# Reshaping a minibinder for a bacterial AMMECR1 domain protein

The target is a bacterial AMMECR1 domain-containing protein, and the starting design is a helical minibinder of 85 residues.

Target sequence: MRRERIDHAFCDTDELHRLVAPAFVTLTKNTQLRGCIGQLHPEQPLGELIARMACEAAFHDPRFPPLALEEAADIEVEISILTPLEPVGNSGEIHPGEDGLVVEGHGHKGLLLPQVAAKYRWDSSTFLAQTCHKAGLPKDAWKDPHVKIWKFQALVFSDNDFAEV

Starting design: MVEKVKKVYPNFSDEQARDFITYNKVLIVAIKILLKNNKDIYEELKKNGLNFDEVLEKYVEKLYKAKKSGLKDYREEFDRARRNQ

The binder's second helix runs along a largely hydrophobic surface, setting Phe20, Leu27, Ile28 and Ile31 against target residues that include Leu16, Ile50, Val77 and Phe157. Its N-terminus covers target Leu155, while its third and fourth helices reach the target helix bearing Ala51 and Phe59.

Every structure and binding effect here is computed rather than measured, and could be mistaken. Each variant is compared with its parent, the best design up to that point. Swaps always refer to binder residues.

## Asp19 to Thr, Phe20 to Trp, Phe52 to Ala, Glu61 to Asp

Phe20 sits among target Leu16, Leu19, Leu46, Ile81, Leu155 and Phe157, and Phe52 meets target Cys55 and Phe59. Asp19 and Glu61 have no lasting contacts.

These swaps are predicted to weaken binding greatly, and no reliable pose emerges. Tryptophan may overfill one site while alanine empties another, but their effects can't be separated.

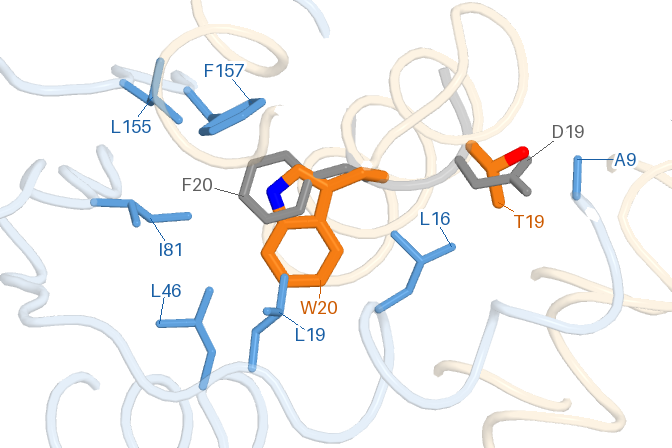
Phe20 to Trp and Asp19 to Thr near target Leu16, Leu19 and Phe157, with old side chains gray, new ones orange and target residues blue. In every panel, a dashed line is a polar contact in that particular model; some don't hold up in repeat predictions, and the text doesn't count them.

## Gln16 to Leu, Phe20 to Tyr, Leu56 to Ile, Glu57 to Phe

Alongside Phe20's hydrophobic site, Gln16 grazes target Glu15, Leu56 touches target Ala51, and Glu57 lies near the like-charged target Glu48.

Checked in silico, this looks like a major downgrade. Leu16 and Phe57 add contacts, but Tyr20 loses target Ile81, and binder Lys32 loses its salt bridge to target Glu76. Burying a hydroxyl among hydrophobic side chains is one possible cost.

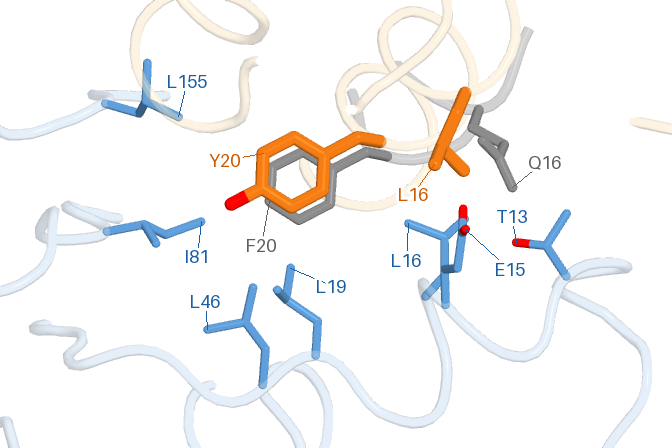
Phe20 to Tyr and Gln16 to Leu beside target Glu15, Leu16, Leu46 and Ile81.

## Phe52 to Leu

Phe52, on the fourth helix, rests against target Cys55 and Phe59.

Taken alone, this swap may well bind less tightly than the parent, by prediction. Leucine touches target Ala51 instead of either old partner, suggesting that the site wants an aromatic ring's reach and flat face.

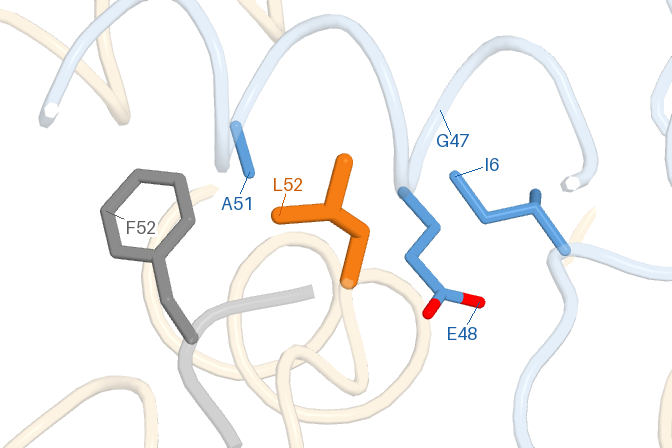
Phe52 to Leu near target Gly47, Glu48 and Ala51, with the old binder overlaid on the new pose.

## Lys65 to Val

Lys65, also on the fourth helix, has no persistent partner on the target.

Relative to the parent, valine seems to leave predicted complex formation unaffected. It makes no contact either, which probably explains the indifference. The parent stays.

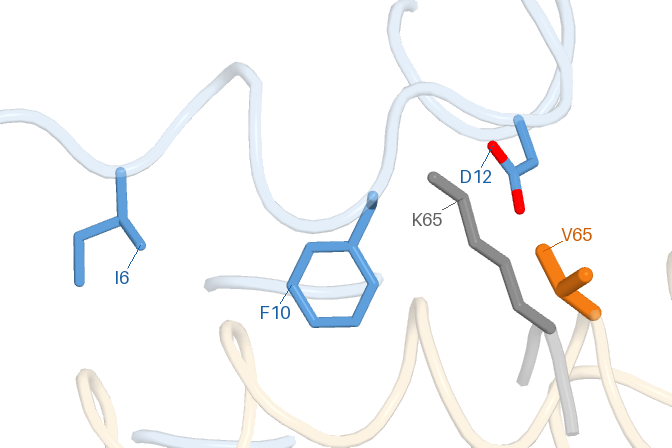
Lys65 to Val, with target Ile6, Phe10 and Asp12.

## Asn37 to Ala

Asn37, at the end of the second helix, just brushes target Leu69.

Versus the parent, the variant is predicted to bind worse. Alanine loses that touch, but so faint a contact hardly explains the result. Asparagine may help terminate the helix.

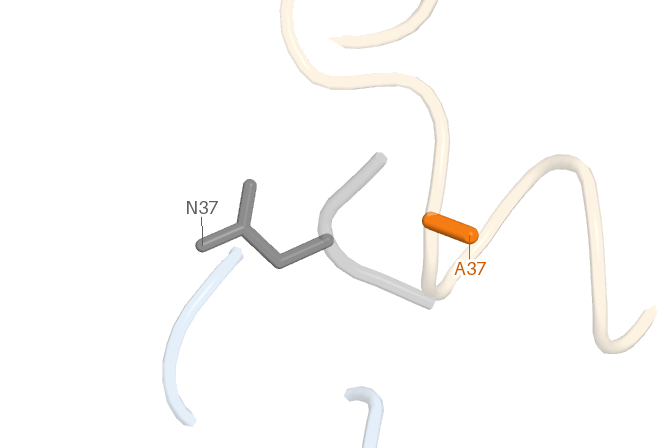
Asn37 to Ala, with the old binder overlaid on the new pose and no target residue close enough to draw.

## Glu15 to Asp, Lys32 to Val, Lys36 to Arg, Glu57 to Ile

Lys32 forms salt bridges with target Glu76 and Asp159, Lys36 touches target Ala72 and Ala73, and Glu57 neighbors target Glu48. Glu15 has no regular partner.

The set leaves predicted binding essentially unchanged and isn't kept. Val32 gives up the salt bridges, Arg36 hydrogen-bonds to the target backbone at Ala72 and Ile75, and Ile57 removes a like-charge pairing. Gains and losses may cancel.

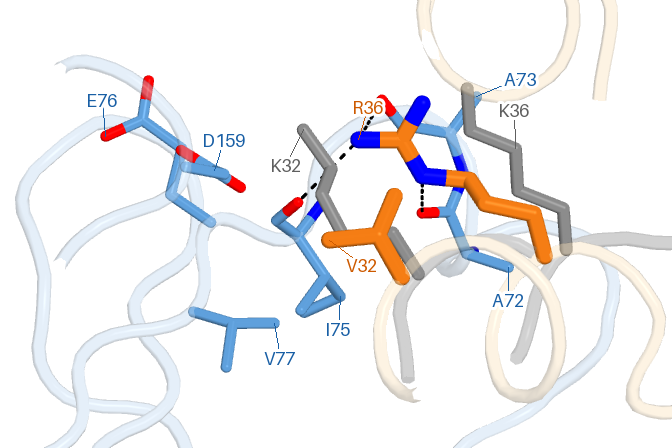
Lys32 to Val and Lys36 to Arg beside target Ala72, Ile75, Glu76 and Asp159.

## Phe12 to Met, Ile21 to Val, Ile28 to Trp, Phe52 to Val

Ile28 nestles against target Val77, Ile79 and the stretch from Phe157 to Asp159. Ile21 touches target Phe157, Phe12 skims target Leu19, and Phe52 meets target Cys55 and Phe59.

Checked in silico, this looks like a severe downgrade, with no dependable pose. Tryptophan could crowd Ile28's site, and position 52 again loses its ring, though neither can be singled out.

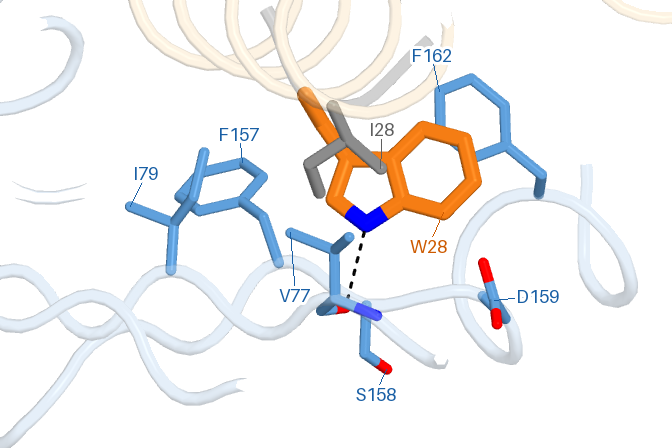
Ile28 to Trp among target Val77, Ile79, Phe157 and Asp159.

## Tyr23 to Asn, Lys25 to Met, Glu61 to Gln, Asp73 to Glu

Tyr23 leans on target Leu16 and Gly47, and Lys25 hydrogen-bonds to the backbone of target Asp161. Glu61 and Asp73 make no consistent contact.

Taken together, these swaps may well bind more tightly, the prediction says, and the variant becomes the parent. Asn23 hydrogen-bonds to target Asp14, while Met25 lies against target Phe157, Asp161, Phe162 and Val165. The pose shifts, bringing binder Ile41 and Leu45 onto target Phe59 and binder Phe52 onto target His60. Better seating could explain the gain, but this variant can't assign credit.

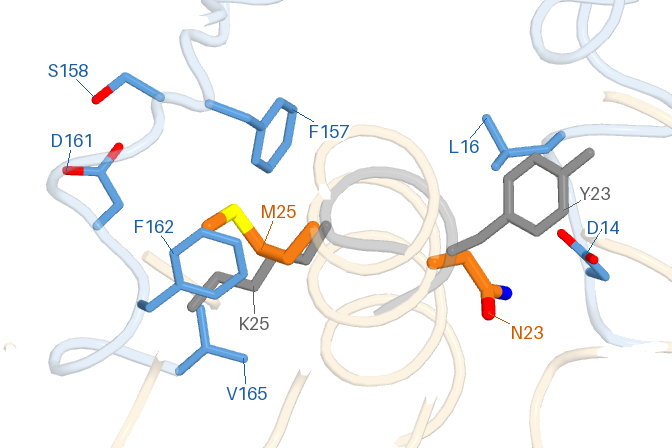
Lys25 to Met and Tyr23 to Asn, with target Asp14, Leu16, Phe157 and Phe162.

## Lys4 to Phe, Ile28 to Glu, Asn38 to Leu, Gln61 to Trp

Ile28 covers target Val77, Ile79, Phe157 and Ser158, and Lys4 grazes target Leu155. Asn38 and Gln61 have no firm partners.

Relative to the new parent, the set seems to strongly disfavor the modelled complex. All three new hydrophobic residues find contacts, and the pose shifts. Glu28 gains a backbone hydrogen bond to target Asp159, but puts a negative charge beside that same acid in a hydrophobic site, a plausible liability.

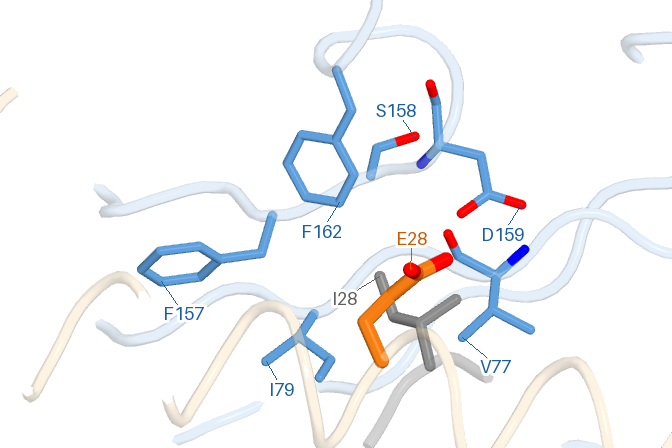
Ile28 to Glu beside target Val77, Ile79, Phe157 and Asp159.

## Phe12 to Gln, Lys36 to His, Val60 to Ala, Lys68 to Glu

Lys36 touches target Ala72 and Ala73, Val60 meets target Ala51 and Arg52, and Lys68 reaches target Phe10. Phe12 has no stable contact here.

Versus the parent, predicted binding is worse. His36 keeps its neighbors and Gln12 finds target Leu16, but Ala60 and Glu68 lose their contacts as the pose shifts. Thinner packing along the fourth helix may be responsible.

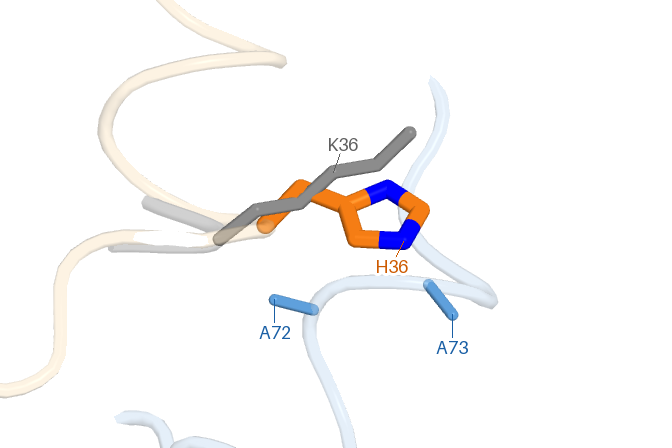
Lys36 to His next to target Ala72 and Ala73.

## Asn24 to Val, Met25 to Leu, Ile31 to Val, Ile41 to Ser

Asn24 and Met25 both touch target Phe157, Ile31 spans target Ala54 and Val77, and Ile41 rests on target Phe59.

These swaps leave computed binding about where it was, so the parent stays. Leu25 keeps methionine's partners and Val24 adds target Ile79, perhaps offsetting Val31's loss of target Val77 and Ser41's loss of target Phe59.

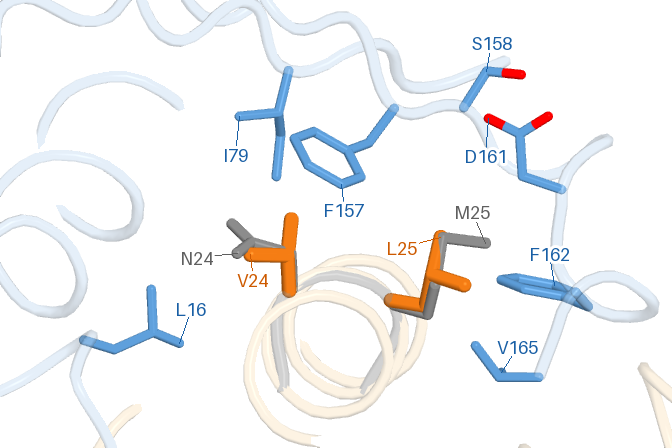
Met25 to Leu and Asn24 to Val near target Ile79, Phe157 and Phe162.

## Arg82 to Leu

Arg82, near the binder's C-terminus, hydrogen-bonds to the backbone of target Val165.

Checked in silico, leucine looks like a downgrade. Its side chain can't make that bond and finds no substitute, while binder Phe78 also leaves target Val165. The arginine may help tether the target's tail.

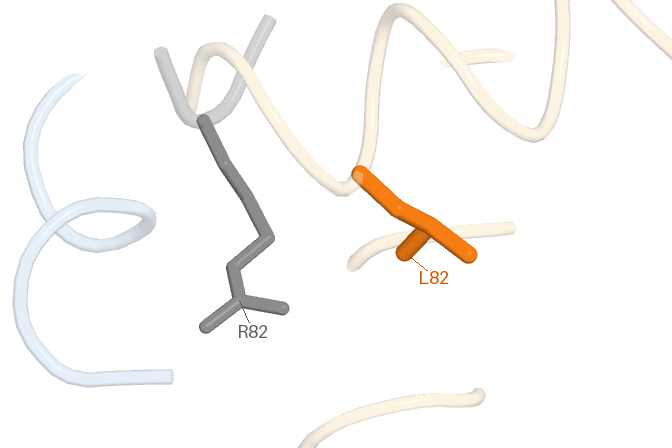
Arg82 to Leu, with the old binder overlaid on the new pose and no target residue within drawing range.

## Tyr42 to Phe

In this parent, Tyr42 on the third helix only lightly touches target Leu67.

Taken alone, the swap may well loosen binding, according to the prediction. Phe42 actually reaches further, to target Phe59, Leu67, Ala68 and Leu69, but binder Ile21, Ile41 and Val60 each lose a partner. Local packing may come at the expense of the wider fit.

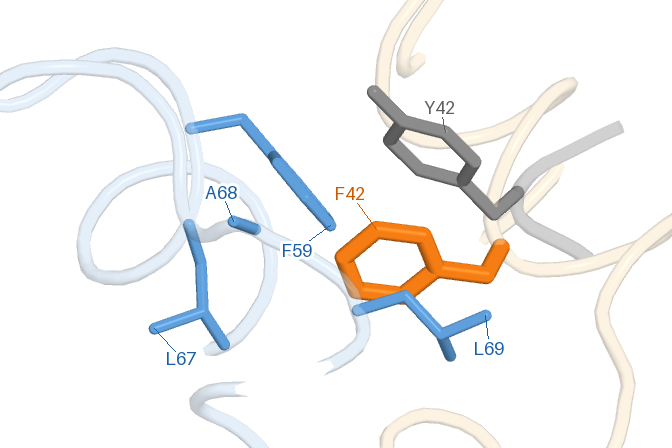
Tyr42 to Phe by target Phe59, Leu67, Ala68 and Leu69, with the old binder overlaid on the new pose.

## Lys67 to Tyr

Lys67, on the fourth helix, forms a salt bridge with target Asp14.

Relative to the parent, tyrosine seems to favor the predicted complex, and this variant becomes the parent. Tyr67 hydrogen-bonds to the same aspartate, while binder Lys68 leaves target Phe10. The contacts alone don't explain the gain, but a stiffer, neutral donor may cost less to immobilize and strip of water.

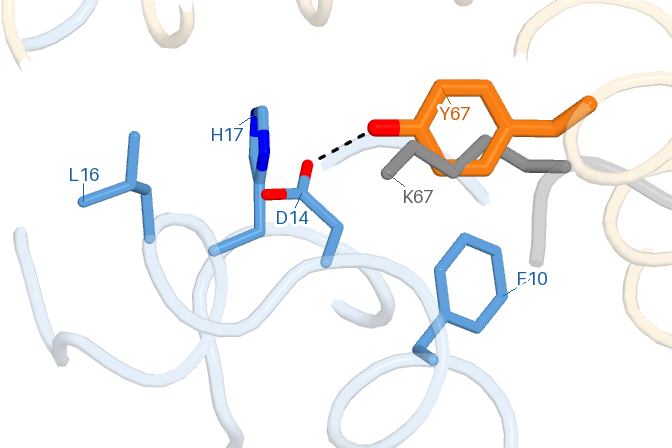
Lys67 to Tyr near target Phe10, Asp14, Leu16 and His17.

## Val5 to Leu, Lys32 to Arg, Ile41 to Ala, Lys68 to Tyr

Val5 touches target Leu155, and Ile41 touches target Phe59. Lys32 lies against target Val77 and pairs with target Asp159, while Lys68 now lacks a partner.

Versus the parent, this variant is predicted to bind much worse. Leu5 keeps its contact, Arg32 keeps the salt bridge but leaves target Val77, Ala41 loses target Phe59, and Tyr68 merely skims target Ala9. Ile41's contact also vanished in an earlier neutral variant, and these changes don't clearly explain so large a drop.

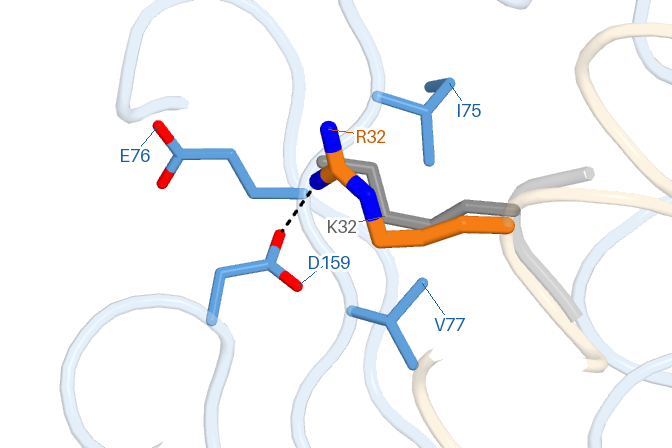
Lys32 to Arg beside target Glu76, Val77 and Asp159.

## Asn23 to Tyr

Asn23 hydrogen-bonds to target Asp14, and this swap restores the starting residue.

The reversal is predicted to weaken binding sharply. Tyr23 meets target Phe10 and Gly47, the hydrogen bond disappears, and the pose shifts. Binder Ile41, Leu45 and Phe52 lose the very contacts they gained when Asn23 arrived. This single swap suggests that the small polar residue helps seat the whole binder.

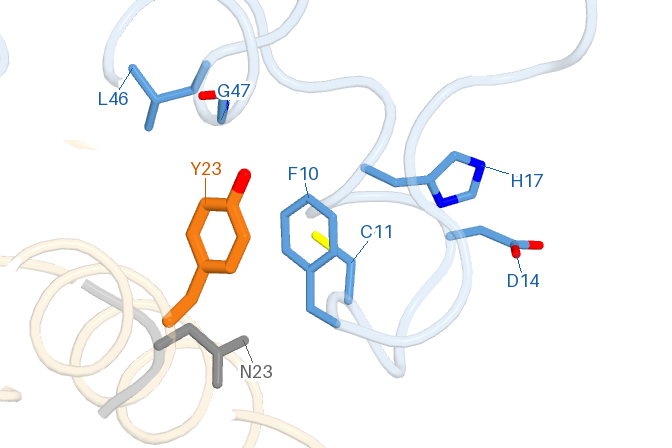
Asn23 to Tyr near target Phe10, Asp14 and Gly47.

## Phe52 to Tyr

Phe52 now lies against target Phe59 and His60.

Checked in silico, tyrosine looks like a wash and isn't adopted. It keeps target His60 but loses target Phe59. Given leucine's result in the earlier pose, the ring may matter more than its exact partners.

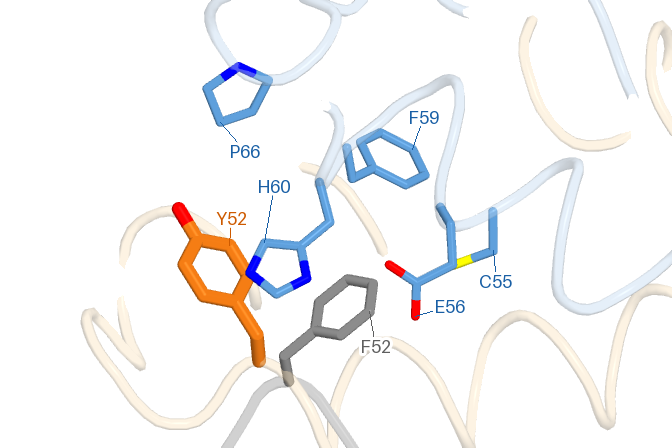
Phe52 to Tyr beside target Cys55, Phe59 and His60.

## What the target wants

The best design carries Tyr23 to Asn, Lys25 to Met, Glu61 to Gln, Lys67 to Tyr and Asp73 to Glu. It is predicted to bind far better than the start, with a confidently modelled interface.

Final design: MVEKVKKVYPNFSDEQARDFITNNMVLIVAIKILLKNNKDIYEELKKNGLNFDEVLEKYVQKLYKAYKSGLKEYREEFDRARRNQ

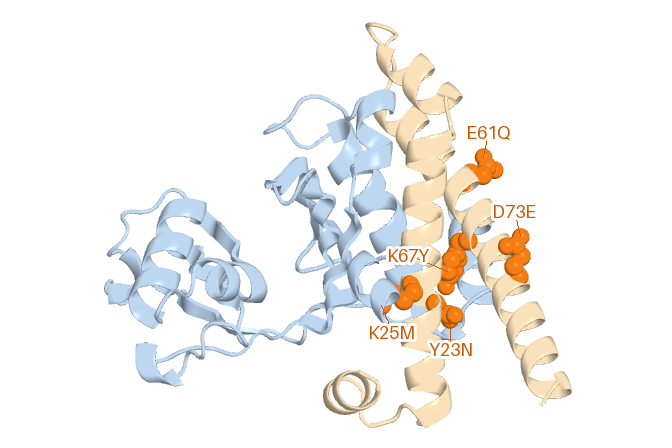
The whole final complex, with the target pale blue, the binder pale orange and side chains that differ from the start shown as orange spheres.

The predictions favor a hydrophobic second helix. Binder Phe20 sits by target Leu16, Leu19 and Ile81, while binder Leu27, Ile28 and Ile31 cover target Ile50, Ala54, Val77 and Ile79. Methionine or leucine at binder position 25 fits against target Phe157 and Phe162. Near target Phe59 and His60, binder position 52 appears to want an aromatic ring.

The clearest polar preference is at target Asp14, where the predictions favor neutral hydrogen-bond donors: a compact asparagine at binder position 23 and a tyrosine at 67. They also support keeping binder Asn37, Tyr42 and Arg82, though the reasons are less certain.

Avoid tyrosine at binder position 23 and leucine at 52. Larger rings at 20, and tryptophan or an acid at 28, also look risky, although they appeared only alongside other swaps. Extra local contacts are no guarantee of better predicted binding, so check how the whole binder sits after each swap.